Biochemist: What is the starting design, and how does it sit?

The target is a Streptomyces RNA pyrophosphohydrolase: MTDLLPTAEWLASLPQVVAVGAMLVTDEDGLMLLVKANYGSATWQFPGGMLDLGEYPTVCAERELAEETGLTCQAAGLLAVMWHIPKESTGGRAVVQFLFDGGRVPASTSVRLQTSELSEARWVRMAEAMTLLDAKRGAWLEAALAAQRGESVRLVAR

The binder is a nanobody, numbered sequentially rather than by an antibody scheme: QVQLVESGGGLVQAGGSLRLSCAASESLSSFYAMGWFRQAPGPEREFVATINTKYGSTYYRNSVKGRFTISRDNAKNTVYLQMNNMKPEDTAVYYCAAIRPKGDYENFEFNYWGQGTQVTVSS

Computed backbone of the complex, before any changes:
């Protein structure tokens, strides 16, 4: 086994991608859950985060949702993928982000916010979501909603 | 707020050793990576060493490989830089730095910095 494996230097020379798992959770009134980081660019986003070593994207999305909001939802299916091209600020790595369907929760569902990392969680309608999300995440949400209606799962590239 | 506090700097003879410490105000697991940079008079701040704080993998500037070792103690929220066989060109202010990846996947630059600690290597 080990005699057939390429060297660590050759493996490190391959193009690198960072992966993110995220979850679209809706309530019974059709509101969607967004969260806002309390540091960095402080952007609004879906609950989610980077994969741990050896972790499937669905497991990542479920774990991050639970850590950030206290909600335990299963990732039911892939809704959309967002691709962010490599650039200097990512060390030349692309970022691939998977958005999974977290299903519906009751309208009065409480969120236990991870305040060490998040400043806010909000249940929002589509119109408000589009004002809070930047253009690429808005396009990602539009693709996800189309997939929920039965359209093909789309790749949103930026 | 995140605070990184360096210690262990000072004067050392060429060929000697020093160990720098960087105490973080939070668990090391809340960061993607921590590392050391240095700045001598004139030159820009240069990379020295990093450690992935979750998985322990390390990377070094070529000029310090074999002489410097980065390590961590998760229980103390501390990252160390062991510097052996020191040379006058290692003289600099050494800065501890960290990356917290949550929420900003478009920028992986070090975004938390300590105050720096002076290291001087006499010939």
């Amino acid at each position: 086994m080990t005699d057939l494996l390429p060297t660590a230097e050759w493996l490190a020379s391959l193009p690198q991608v960072v992966a993110v798992g995220a979850m679209l959770v809706t309530d019974e009134d059709g509101l969607m859950l967004l969260v806002k980081a309390n540091y960095g660019s402080a952007t609004w986003q879906f609950p989610g985060g980077m994969l741990d070593l050896g972790e499937y994207p669905t497991v990542c999305a479920e774990r991050e949702l639970a850590e950030e909001t206290g909600l335990t939802c299963q990732a039911a299916g892939l809704l959309a993928v967002m691709w962010h091209i490599p650039k200097e600020s990512t060390g030349g790595r692309a970022v691939v982000q998977f958005l999974f369907d977290g299903g519906r929760v009751p309208a009065s569902t409480s969120v236990r916010l991870q305040t060490s990392e998040l400043s806010e969680a909000r249940w929002v309608r589509m119109a408000e979501a589009m004002t809070l999300l930047d253009a690429k995440r808005g396009a990602w949400l539009e693709a996800a909603l189309a997939a929920q209606r039965g359209e093909s799962v789309r790749l949103v590239a930026r | 707020q995140v605070q990184l506090v360096e210690s262990g700097g000072g004067l050392v003879q060429a060929g000697g050793s020093l160990r720098l410490s960087c105490a973080a105000s939070e668990s090391l697991s809340s960061f993607y990576a921590m590392g050391w940079f240095r700045q001598a008079p004139g030159p820009e701040r240069e990379f020295v060493a990093t450690i992935n704080t979750k998985y322990g993998s390390t990377y070094y500037r070529n000029s310090v490989k074999g002489r410097f070792t980065i390590s961590r103690d998760n229980a103390k929220n501390t990252v160390y830089l062991q510097m052996n066989n020191m040379k006058p060109e290692d003289t600099a202010v050494y800065y501890c730095a960290a990356i917290r990846p949550k929420g900003d996947y478009e920028n992986f630059e070090f975004n938390y910095w300590g105050q720096g600690t002076q290291v001087t290597v006499s010939s």

Structural biologist: Every structure and outcome here is a computed prediction, not a measurement. The binder leans mainly on CDR3: Y105 lies against target V20, G49 and M50, and F108 against target V18, M50, T90 and V95. CDR2 meets target D52 and L53. Each variant is built on, and compared with, the best design so far, the incumbent.

Biochemist: Binder R100, in CDR3, rests against target Y39. Does R100Q compromise binding?

Structural biologist: Yes, predicted binding suffers, so arginine stays. Glutamine is shorter and uncharged, but the variant cannot be placed reliably, leaving the cause unclear.

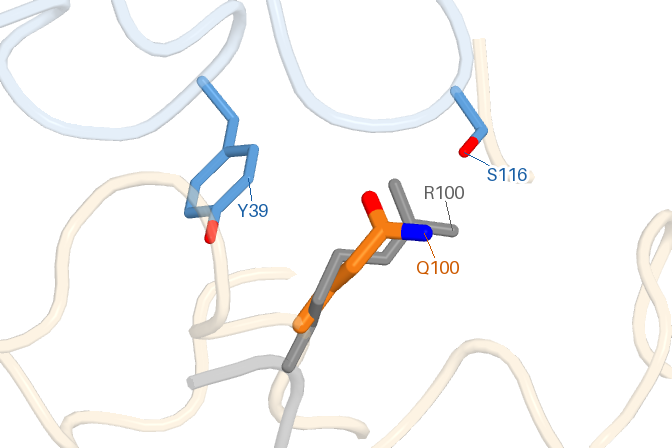
R100Q is shown near target Y39 and S116, with the old side chain gray, the new one orange and target residues blue. Each close-up shows one of several predicted models, with close polar atoms joined by dashes; only those that persist from model to model count as bonds in the text.

Biochemist: Binder K54, in CDR2, forms a salt bridge with target D52. Does K54R make a better binder?

Structural biologist: No, a worse one in the prediction, with no dependable pose. The charge is conserved, so perhaps arginine's bulkier tip fits less well. Lysine remains.

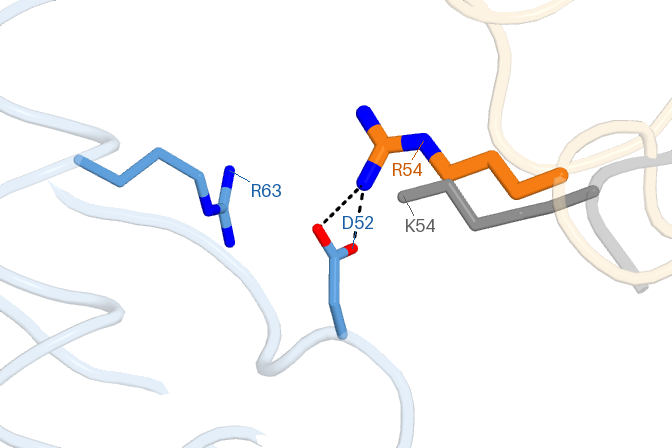
K54R is shown with target D52 and R63.

Biochemist: Binder D104, in CDR3, just grazes target S41. Is D104E favourable or unfavourable?

Structural biologist: Unfavourable, as modelled, and it is dropped. No clear pose emerges. The extra methylene may be awkward here, though so faint a contact explains little.

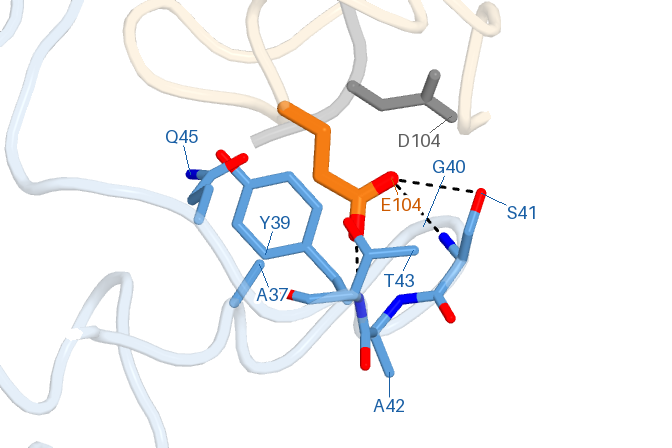
D104E is shown with target A37, Y39, S41 and T43.

Biochemist: Binder A33, in CDR1, has no lasting target contact. After A33E, does the nanobody bind more or less avidly?

Structural biologist: More avidly, the prediction suggests, making this the incumbent. E33 forms a salt bridge with target R93, a plausible new anchor, and the pose shifts. Binder Y32 reaches target M50, and framework F47 meets target E88 and G91, while binder Y105 and E106 give up some contacts.

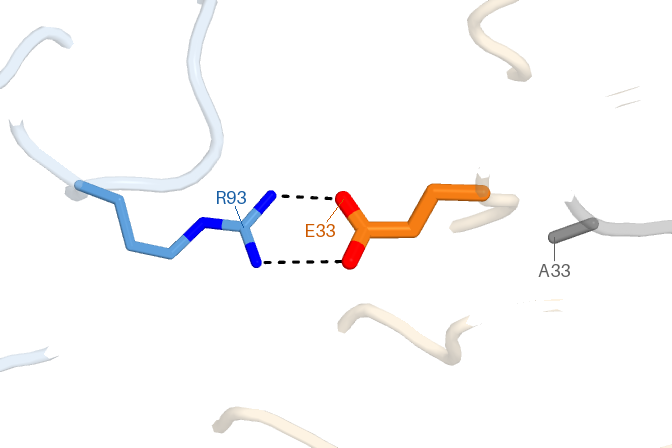
A33E is shown with target R93.

Biochemist: Binder F108 now sits against target V18, M50 and T90. Does F108L compromise binding?

Structural biologist: Yes, computed binding weakens, and phenylalanine stays. Leucine keeps target V18 and M50 but trades T90 for V95. It probably fills this largely hydrophobic patch less fully than a ring.

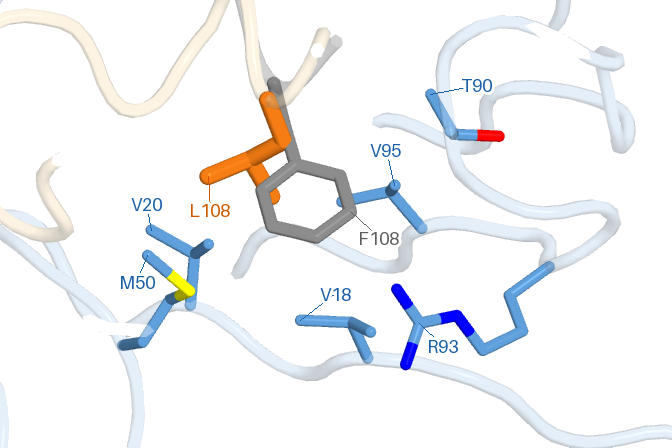
F108L is shown with target V18, M50, T90 and V95.

Biochemist: Against that same patch, does F108S make a better binder?

Structural biologist: No, it is predicted to be far worse and is discarded. Serine touches only target V95, and neighbouring CDR3 contacts rearrange. Taken with leucine, this suggests that the cost grows as nonpolar surface is removed.

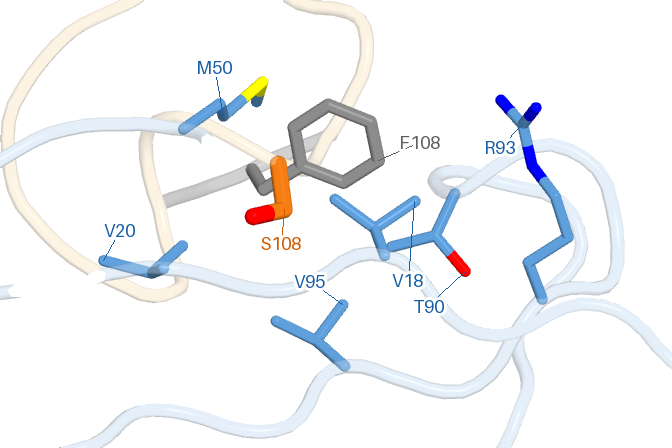
F108S is shown with target V18, M50, T90 and V95.

Biochemist: In the shifted pose, binder D104 touches target A37 and hydrogen-bonds to target T43 and the S41 backbone. Is D104H favourable or unfavourable?

Structural biologist: Neither; it looks neutral in the prediction, so the incumbent stands. Histidine instead lies against target Y39 with a backbone hydrogen bond, and binder E106 gains backbone bonds to target H84 and Q97. Gains and losses may simply cancel.

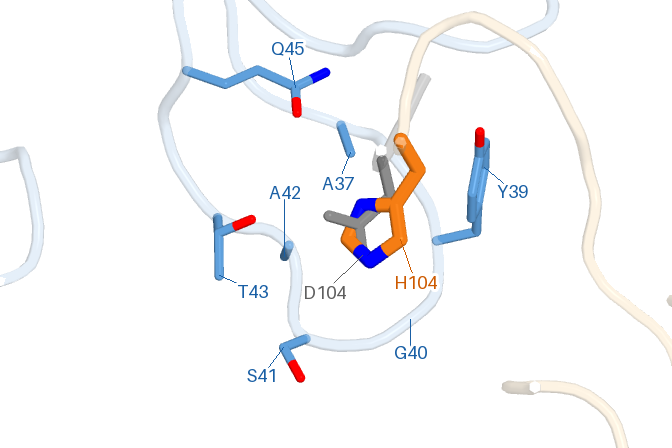
D104H is shown with target A37, Y39, S41 and T43.

Biochemist: Binder E33 pairs with target R93, Y55 touches target L53 and bonds to its backbone, and the G103 backbone bonds to target Q45. After E33A/Y55D/G103A, is binding more or less avid?

Structural biologist: Much less avid, as modelled, and none is kept. No reliable pose remains. Losing the salt bridge, putting an acid near target D52 and restricting a flexible glycine could each hurt, but their shares cannot be separated.

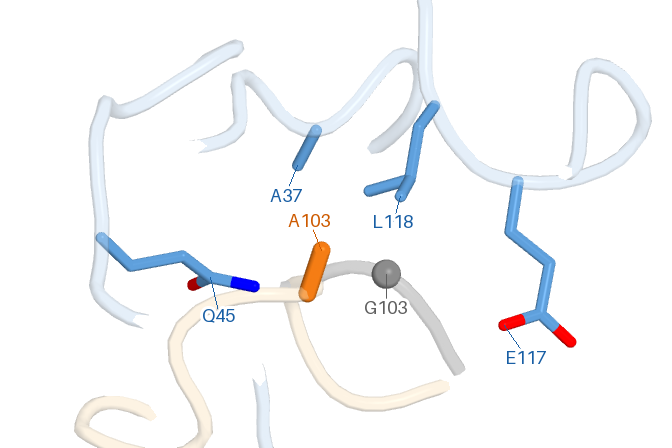
G103A is shown with target A37, Q45, E117 and L118, the variant laid onto the earlier design's pose.

Biochemist: Does E33W, replacing the binder's partner for target R93, compromise binding?

Structural biologist: Yes, predicted binding falls sharply, with no convincing pose. Tryptophan cannot form the salt bridge, and its bulk may crowd a site that accepted alanine. Glutamate stays.

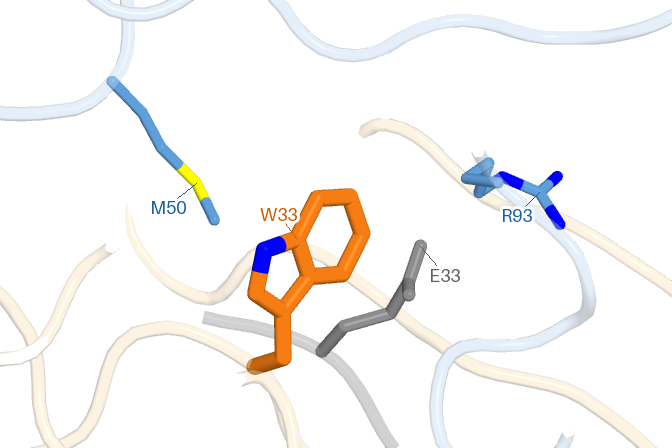
E33W is shown with target M50 and R93.

Biochemist: Binder Y55 offers target L53 both packing and a hydrogen bond. Does Y55G make a better binder?

Structural biologist: No, a worse one is expected, so tyrosine stays. Glycine makes no persistent contact, and the lost side-chain interactions probably account for the decline.

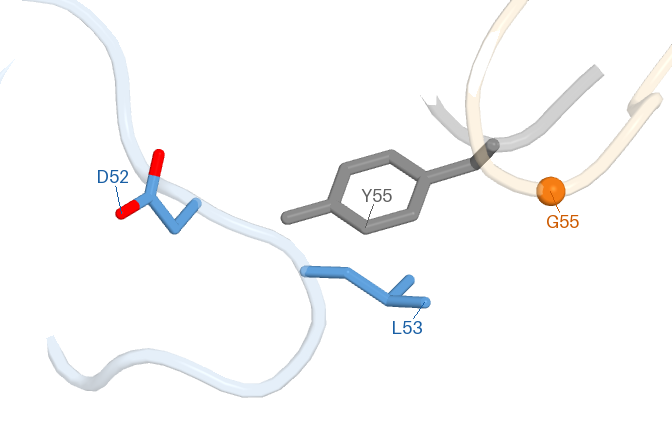
Y55G is shown with target D52 and L53.

Biochemist: Binder E106, in CDR3, touches target Q45 and forms a salt bridge with target R137. Is E106F favourable or unfavourable?

Structural biologist: Favourable, by the prediction, and it joins the incumbent. The ring nestles among target M82, H84, Q97, K136, R137 and W140, while its backbone bonds to H84 and Q97. Lysine and arginine have long nonpolar stems, so this pocket offers more hydrophobic surface than its charges imply. Filling it seems to outweigh losing the salt bridge and binder D104's earlier contacts.

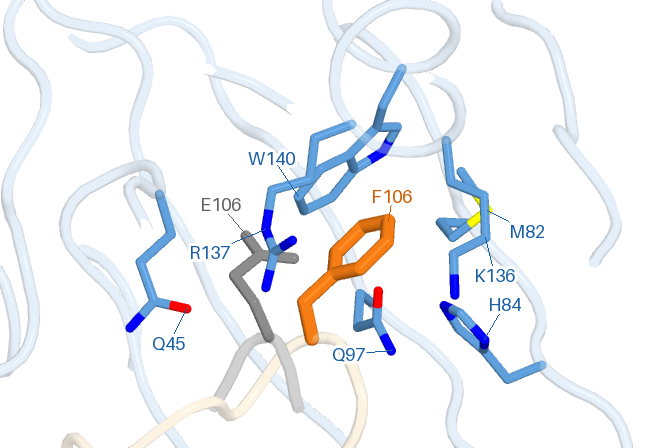
E106F is shown with target M82, H84, Q97, K136, R137 and W140.

Biochemist: Binder Y55 now touches target D52 as well as L53, and Y59 lies against target Q16, G92 and R93. Binder K102 pairs with target E64 and E67, close to the like-charged R63. After Y55F/Y59F/K102R, is binding more or less avid?

Structural biologist: Less avid, as computed, so the incumbent holds. Both rings keep their packing, but F55 lacks the hydrogen bond to target L53. R102, still near target R63, adds salt bridges to target E68 and E117. The missing hydroxyl bond may matter, but no substitution is isolated; extra salt bridges evidently guarantee nothing.

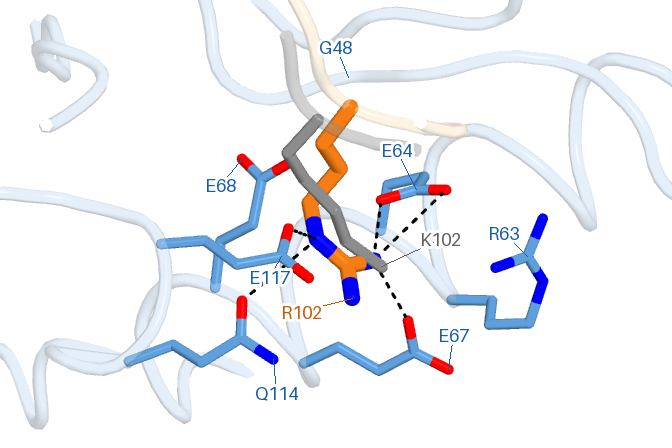
K102R is shown with target R63, E64, E67, E68 and E117.

Biochemist: Binder T50, in CDR2, hydrogen-bonds to target R93. Does T50Q compromise binding?

Structural biologist: Yes, severely in the prediction, and threonine stays. Glutamine only brushes target G91 and R93, and binder E46, F47 and T58 lose contacts with target E88, G92 and Q16, respectively. The longer side chain may push this flank out of position, despite some CDR3 gains.

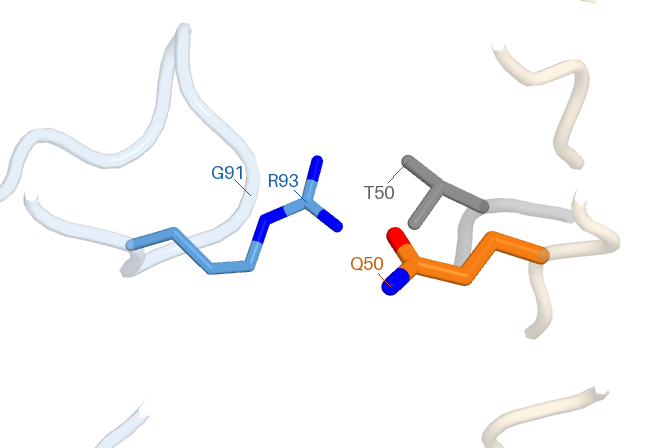
T50Q is shown with target G91 and R93.

Biochemist: Binder R100 now touches target E117, and N107 skims target T90, K136 and R137. Binder Y105 sits among target V20, A22, Q45, F46, G48, G49 and W140, bonding to the F46 backbone. Does R100N/Y105W/N107D make a better binder?

Structural biologist: Yes, it is predicted to, and all three carry forward. W105 keeps those neighbours, adds target Q97 and bonds to the target G48 backbone instead. D107 forms a salt bridge with target K136, despite target D134 nearby, and N100 makes a backbone hydrogen bond with target Y39. Binder E109 also pairs with target K87, while the T50 hydrogen bond and K102 salt bridges disappear. Fuller packing and new charge pairs plausibly help, but no single substitution can claim the gain.

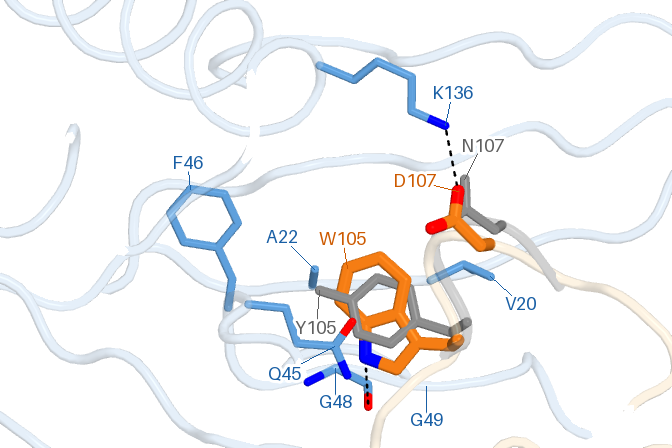
Y105W and N107D are shown with target V20, A22, F46, G48 and K136.

Biochemist: Binder E33 pairs with target R93, Y59 lies against target Q16 and R93, and F108 covers target V18, M50, T90 and V95. Is E33P/Y59S/F108K favourable or unfavourable?

Structural biologist: Strongly unfavourable, as modelled, with no trustworthy pose, and it is dropped. It removes a salt bridge and two rings, and puts a charge where a hydrophobic patch was covered. Any of these could contribute.

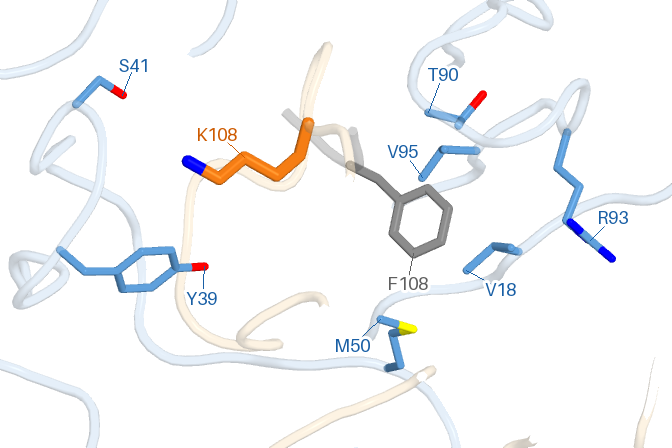
F108K is shown with target V18, M50, T90 and V95.

Biochemist: Which design comes out best overall?

Structural biologist: The one carrying A33E/R100N/Y105W/E106F/N107D, with a confidently modelled interface and far better predicted binding than the start: QVQLVESGGGLVQAGGSLRLSCAASESLSSFYEMGWFRQAPGPEREFVATINTKYGSTYYRNSVKGRFTISRDNAKNTVYLQMNNMKPEDTAVYYCAAINPKGDWFDFEFNYWGQGTQVTVSS

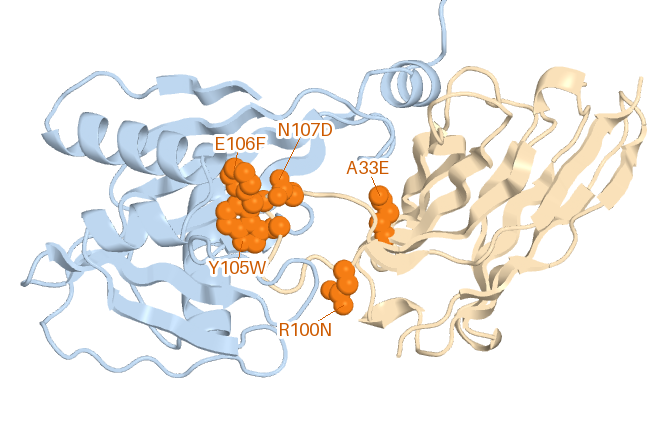
The whole final complex is shown with the target pale blue, the binder pale orange and side chains that differ from the start as orange spheres.

Biochemist: So what does this target want from a binder?

Structural biologist: The predictions favour an aromatic CDR3 core: phenylalanine at 106 beside target M82, H84 and W140, and at 108 over target V18 and M50. Tryptophan at 105 occupies the pocket by target V20 and G48, though it is supported only together with N100 and D107.

Around that core, they favour glutamate at binder position 33 for target R93, lysine at 54 for target D52, tyrosine at 55 for target L53, and compact threonine at 50. They argue against shrinking 108 or making it polar, removing the side chain at 55, and placing tryptophan at 33 or glutamine at 50. Even conservative substitutions need care, since K54R and D104E both keep their charge yet weaken the starting design's predicted binding.